# Side-chain replacements in a minibinder against a SET domain protein

The target is a SET domain-containing protein from Bacteroidota.

Target sequence: MALLEKHLFVDDSTIPGAGKGLFTKTDIEKGTRIVEYKGRRTTWKEVKNDSDNYYIYTINRNNVIDAQKTLSALARYANDARGFVKVKGLNNNCVYVNEGTRAFIEAVKDIPAGAEIFVDYTQDYWKVLKENLRNEKQREKEEAKKQLLAQKKKSPAKKLAKKATGKKTTTKKTAASKKKGASKKSTSK

Starting minibinder: MSEKEKELEELLEKMIDELIQFAKFGWEFDKMGDKVEKEKNPNLKKFLEISQERYNRLRKRLGFEEVSFEEFVKEMYEVYKRLME

Backbone model:
């Protein structure tokens, strides 16, 4: 899917007091990757005291995208409809998506031509935290089940795989590798 | 430092990366440190409660006693400060 930068424009946000917003000239289908969040590559250490900077997107402590001075970066103009002032009828229609050290805005609804692009900063964050906790609980259940089965085989069987049991430090690999496809969502302004 | 203690520290570092994905949480945490008050910062407090549960599950699995909310926040903040040096 090609990025849609040529089909976007910046104008005064429909949210009072939010300044500029990001809009689409054309209809956008749900699931479309719209634009990359571009900016200066930096770290949390460098920006942790810059609380007046509303254009920080953090992937992790070593990979921060700062669009404060990157005025050509269209994604910096996207607002959260649940932000400072709630306006009846305005709802978020996009999310941020991380891929490695890059971040993108993607549509989660169909967006009609002329509409403002609104990105949900917080909903995906809570989903990620809850999913990580659920996955950790599931991994613990699977490991306990494996330990019980290994104990059962050792007790009645005998020598089956005593040395293999000694290598069982790899138990975490099975659960972790299956869950890496979870969300990479983050929100920042 | 033991291998188990290293695993605990690695989880705290991961949770710091998750916290700062919201710049506002990172700024609030950096400013308030180990003195996060429930009623002033409800969203940050909720994040820290979920993180405490994850931390205590790992502690229990590794044979350590669970930590209180206050102890958890203090430990997380100490790691955070070290990462920012």
């Amino acid at each position: 899917m090609a990025l849609l930068e040529k089909h976007l424009f910046v104008d005064d946000s429909t949210i009072p007091g939010a300044g500029k917003g990001l809009f689409t000239k054309t209809d956008i289908e749900k699931g479309t990757r719209i634009v990359e969040y571009k900016g200066r590559r930096t770290t949390w250490k460098e920006v942790k005291n810059d609380s007046d900077n509303y254009y920080i997107y953090t992937i992790n402590r070593n990979n921060v995208i700062d669009a404060q001075k990157t005025l050509s970066a269209l994604a910096r103009y996207a607002n959260d409809a649940r932000g400072f002032v709630k306006v009846k009828g305005l709802n978020n229609n996009c999310v941020y998506v991380n891929e490695g050290t890059r971040a993108f805005i993607e549509a989660v609804k169909d967006i009609p031509a002329g509409a403002e692009i609104f990105v949900d900063y917080t909903q995906d964050y809570w989903k990620v935290l809850k999913e990580n906790l659920r996955n950790e609980k599931q991994r613990e259940k699977e490991e306990a089940k494996k330990q019980l089965l290994a104990q059962k085989k050792k007790s009645p069987a005998k020598k089956l795989a005593k040395k293999a049991t000694g290598k069982k430090t790899t138990t975490k690999k099975t659960a972790a590798s299956k869950k890496k496809g979870a969300s990479k969502k983050s929100t920042s302004k | 430092m033991s291998e188990k203690e290293k695993e605990l520290e690695e989880l705290l570092e991961k949770m710091i990366d998750e916290l700062i994905q919201f710049a506002k949480f990172g700024w609030e945490f950096d400013k308030m440190g180990d003195k996060v008050e429930k009623e002033k910062n409800p969203n940050l407090k909720k994040f820290l409660e979920i993180s405490q549960e994850r931390y205590n599950r790992l502690r229990k699995r590794l044979g350590f006693e669970e930590v209180s909310f206050e102890e958890f926040v203090k430990e997380m903040y100490e790691v955070y400060k070290r990462l920012m040096e």

Every structure and outcome here came from computational prediction, and none was measured.

## Trial 1: E53->M/R57->H

In the binder's third helix, E53 formed a salt bridge with target K137, and R57 formed one with target E140. Replacing both left the modelled interaction about as strong, so the starting design remained the template. M53 only grazed target L133, while H57 lay against L133, K137 and E140 and hydrogen-bonded to E140, possibly offsetting the lost bridges.

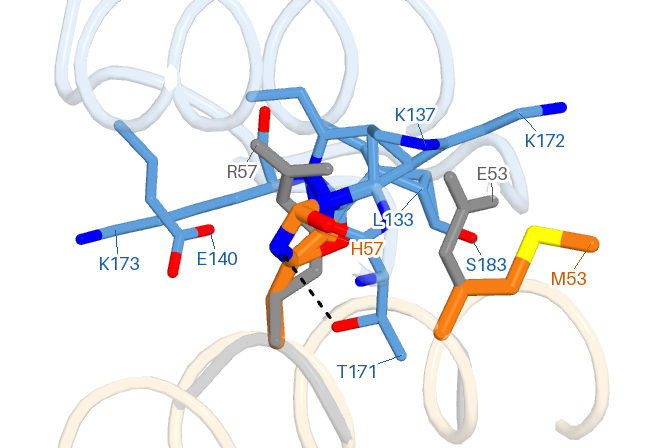
E53->M/R57->H near target L133, K137 and E140, with old side chains gray, new ones orange and target residues blue. Throughout, dashed lines are the polar contacts of just the one model drawn; a bond that most other predictions lack is treated as absent in the text.

## Trial 2: A23->F

Binder A23, in the second helix, rested against target W44. With phenylalanine there, the modelled interaction became much weaker. F23 found no stable contact, the binder shifted, and its W27 left target W44, K48 and D50. The ring was probably too large for the space.

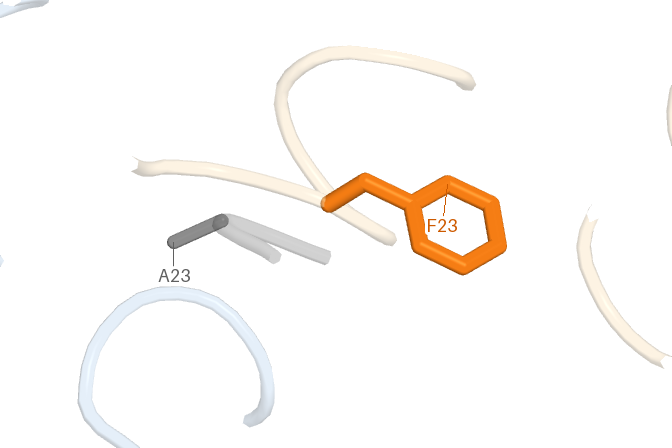
A23->F, with the old binder overlaid on the new pose.

## Trial 3: D30->W/R54->K

Binder D30 (second helix) and R54 (third helix) formed salt bridges with target K48 and E136, respectively. The modelled interaction weakened sharply. W30 leaned on K48, K54 only brushed target L133, and both bridges vanished. Tryptophan lacks the charge and lysine has less reach than arginine, so either could have contributed.

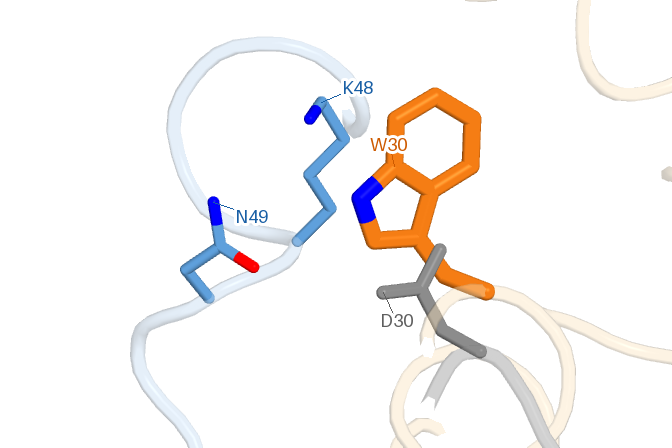
D30->W beside target K48 and N49.

## Trial 4: G26->V

Binder G26, in the second helix, made slight contact with target W44. Valine made the modelled interaction far weaker, and the binder could not be placed reliably. A branched side chain may have crowded a spot that only had room for glycine.

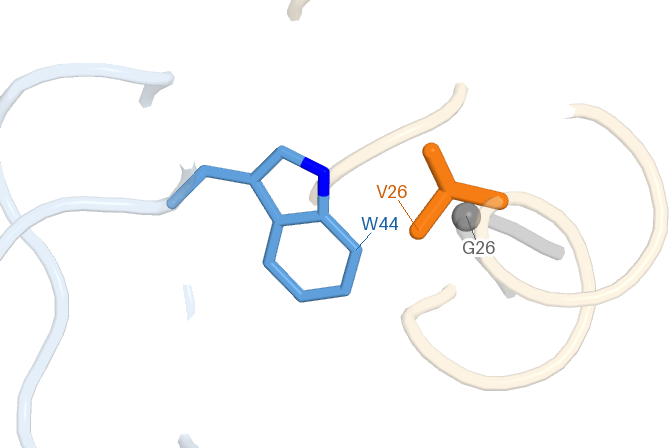
G26->V next to target W44.

## Trial 5: F25->I/F47->Y

Binder F25 (second helix) touched target W126, and F47 (third helix) covered target Y125, W126 and L129. The pair of replacements greatly weakened the modelled interaction. In a shifted pose, I25 met Y125, while Y47 scarcely reached W126 and L129. Losing one ring or adding a hydroxyl to the other may have disturbed this hydrophobic cluster.

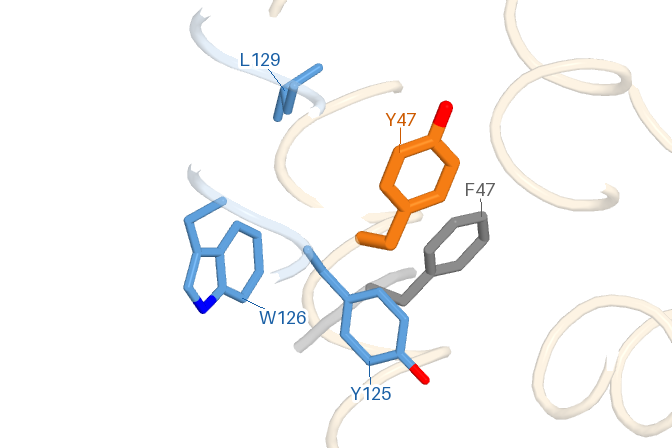
F47->Y near target Y125, W126 and L129.

## Trial 6: A23->V

The template's A23 sat against target W44. Valine strengthened the modelled interaction, and this design became the template. V23 kept the W44 contact. Binder W27 gained a hydrogen bond to the backbone of target K48, while binder I20 lost its backbone bond to target T58. Valine plausibly filled space that alanine left empty and phenylalanine overfilled.

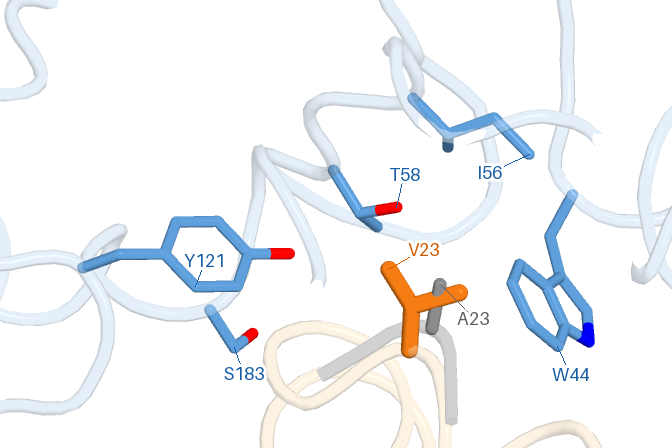
A23->V among target W44, I56, T58 and Y121.

## Trial 7: E18->Q/R61->Y

Binder E18, in the first helix, lightly touched target L129 and N132, and the binder's own R61, in the third, formed a salt bridge with target E140. The modelled interaction came out much weaker, with no dependable pose. Tyrosine could not maintain that bridge, but removing E18's charge may also have mattered.

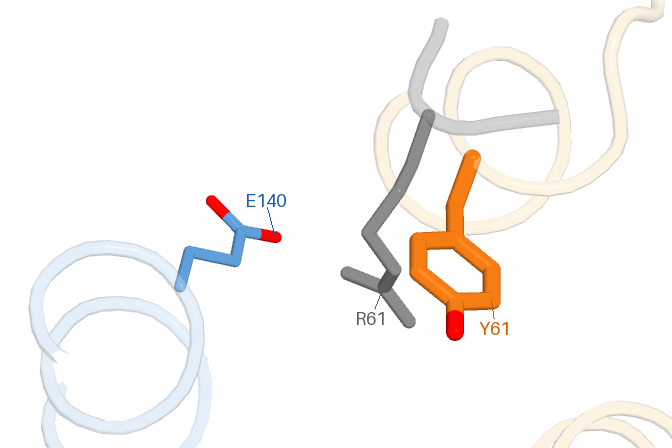
Binder R61->Y near target E140, overlaid on the earlier pose.

## Trial 8: I20->V

Binder I20, in the first helix, nestled against target W44, T58 and R61. Shortening it made little difference to the modelled interaction, and the template stayed. V20 kept those neighbours and restored the backbone bond to T58, while binder N43 lost a hydrogen bond to target Y125. Either branched hydrophobic residue seemed to fit.

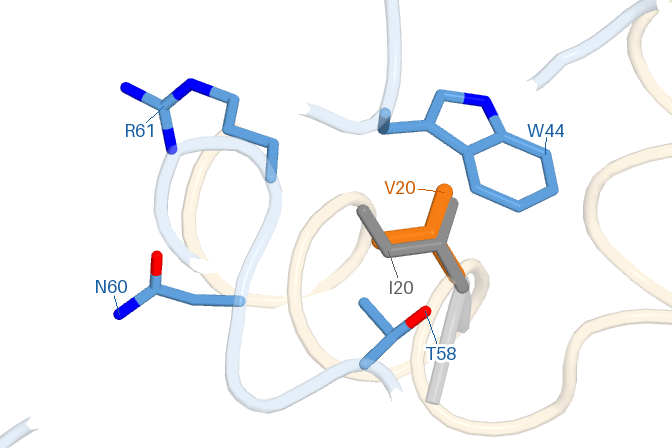
I20->V beside target W44, T58, N60 and R61.

## Trial 9: D30->N

Binder D30 paired with the positive charge of target K48. With the neutral amide, the modelled interaction held roughly steady, and the replacement was not kept. N30 lay along K48 and hydrogen-bonded to target N49, suggesting that another polar contact could stand in for the salt bridge.

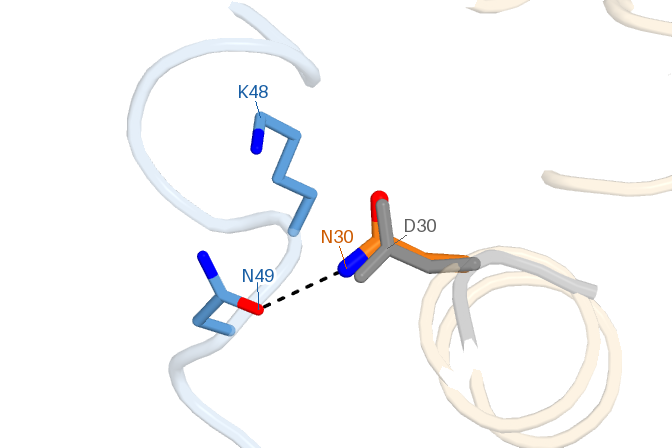
D30->N with target K48 and N49.

## Trial 10: Q21->N/W27->K

Binder Q21, in the first helix, hydrogen-bonded to the backbone of target I59, and W27, in the second, spread across target W44, K48, D50 and S51. A far weaker modelled interaction followed, and the binder's position became uncertain. Lysine probably could not replace the broad ring, though the shorter asparagine might also have fallen short of I59.

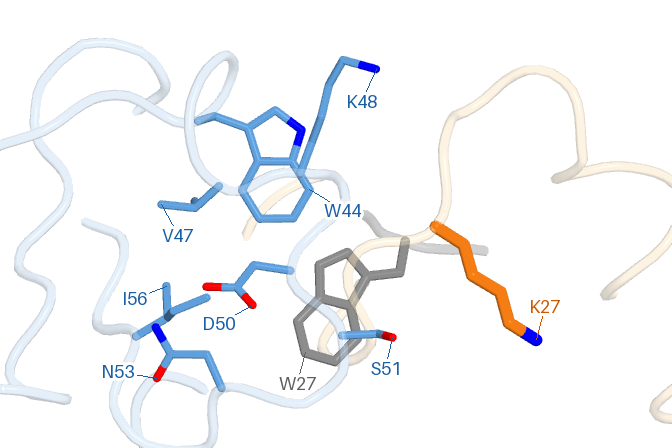
W27->K near target W44, K48, D50 and S51, overlaid on the earlier pose.

## Trial 11: D17->Q

Binder D17, in the first helix, touched target N60 and held target R61 through both a salt bridge and a hydrogen bond to its backbone. Glutamine left the modelled interaction much weaker. Q17 retained only N60, the pose moved, and binder E13 lost its own bridge to R61. The short, charged side chain apparently anchored this region.

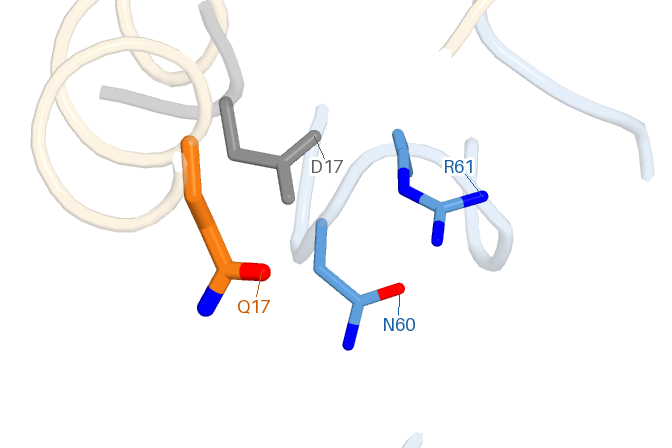
D17->Q beside target N60 and R61.

## Trial 12: F25->Y/L83->R

In this template, binder F25 lay against target Y125, and L83, in the fourth helix, against target R61. The modelled interaction lost a great deal of strength. Y25 still met Y125, but R83 brought a positive charge close to R61. Repulsion was a plausible cause, although the new hydroxyl was not tested alone.

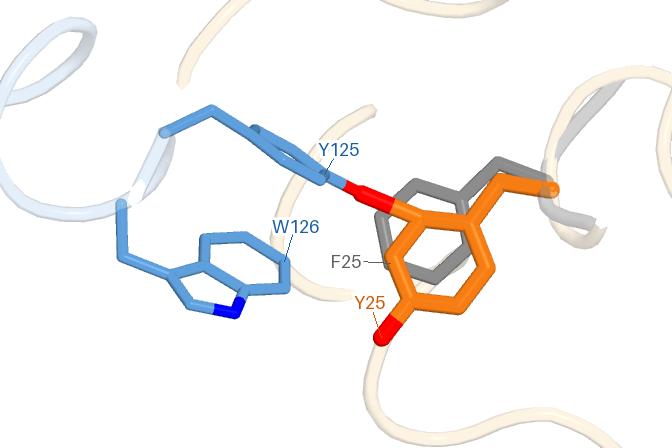
F25->Y near target Y125 and W126.

## Trial 13: I20->V/F22->M

Binder I20 contacted target W44, T58 and R61, while F22, in the loop after the first helix, contacted target Y125. The modelled interaction grew stronger, and both replacements entered the template. V20 again bonded to T58 through its backbone, and M22 reached target T122 as well as Y125. Binder E18 and Q21 gained contacts with Y125, and F25 with target W126. Since I20->V alone had changed little, the flexible methionine probably made the difference, perhaps with valine's help.

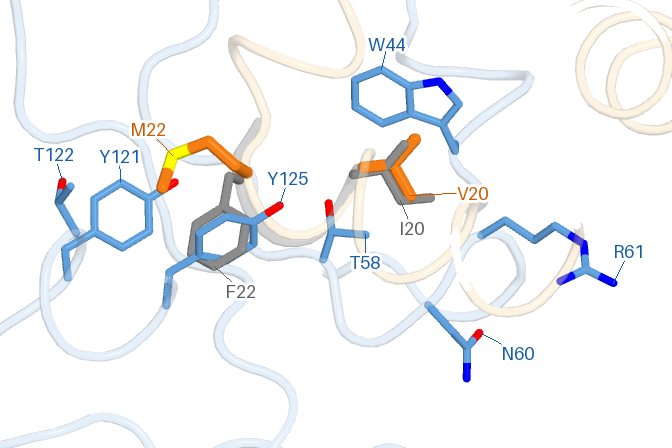
I20->V/F22->M among target W44, T58, R61, T122 and Y125.

## Trial 14: M22->F/N43->T

Binder M22 lay against target T122 and Y125, and N43, in the third helix, skimmed target W126. This combination weakened the modelled interaction considerably. F22 touched only Y125, T43 hardly reached it, and the shifted binder lost its K46 and F47 contacts with W126. That fitted a preference for methionine at 22, but threonine may have shared responsibility.

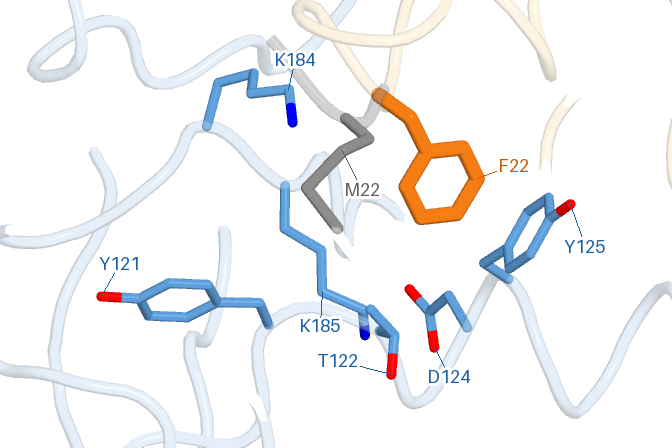
M22->F near target Y121, T122 and Y125.

## Trial 15: L83->E

Binder L83 rested on target R61. Glutamate gave a weaker modelled interaction. E83 did form a salt bridge with R61, but the pose shifted. Leucine's nonpolar contact may have been worth more than another charge on an arginine already paired with binder E13 and D17.

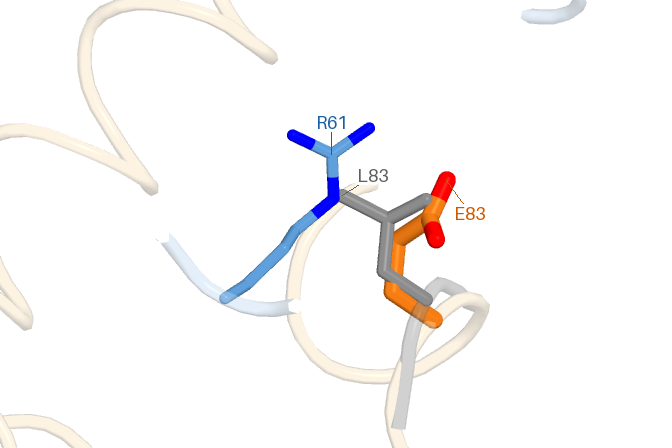
L83->E beside target R61, with the old binder overlaid on the new pose.

## Trial 16: M22->D/E53->R

Binder M22 contacted target T122 and Y125, while E53 only brushed target L133 and K137. The modelled interaction was much weaker afterwards. D22 made faint contact with target Q123 and W126, R53 had no lasting partner, and binder E18 and Q21 lost Y125 as the pose moved. Aspartate probably suited the aromatic surface poorly, though arginine near K137 could also have hurt.

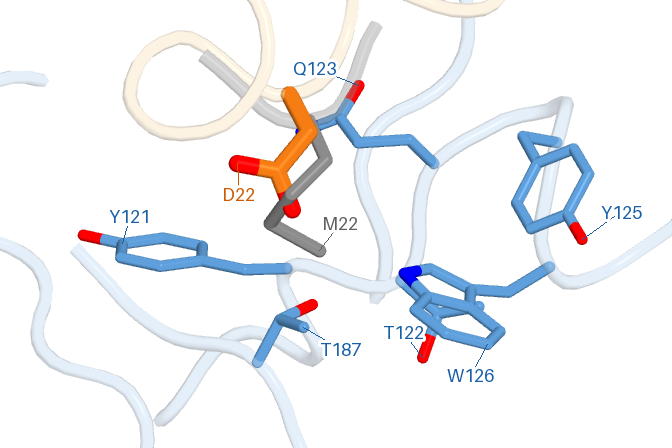
M22->D near target T122, Q123, Y125 and W126.

## What the predictions favor

The best design carried I20->V/F22->M/A23->V, and its modelled interaction was much stronger than that of the starting design.

Final sequence: MSEKEKELEELLEKMIDELVQMVKFGWEFDKMGDKVEKEKNPNLKKFLEISQERYNRLRKRLGFEEVSFEEFVKEMYEVYKRLME

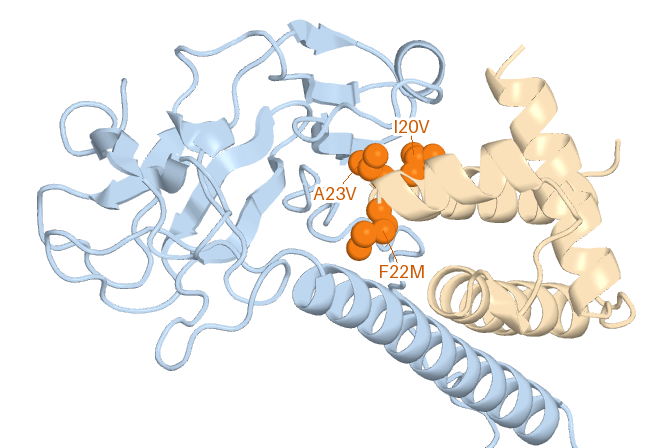
The final complex, with the target pale blue, the binder pale orange and the replaced side chains as orange spheres.

Around target W44, the predictions favored close hydrophobic packing: valine or isoleucine at binder position 20, valine at 23 and glycine at 26, with W27, Y80 and M84 completing the contact. Along target T122, Y125, W126 and L129, the best design used methionine at 22 and phenylalanines at 25 and 47, although the evidence there came from paired replacements.

Target R61 was best served by binder D17, supported by E13 and a nonpolar L83, while binder Q21 bonded to the backbone of nearby target I59. Position 30 accepted aspartate or asparagine beside target K48. Binder R54 and R57 paired with target E136 and E140, though 53 and 57 tolerated a joint change.

The predictions argued against phenylalanine at 23, valine at 26, glutamine at 17 and a charge at 83. Less certainly, they also disfavored a charge at 22 and the loss of W27.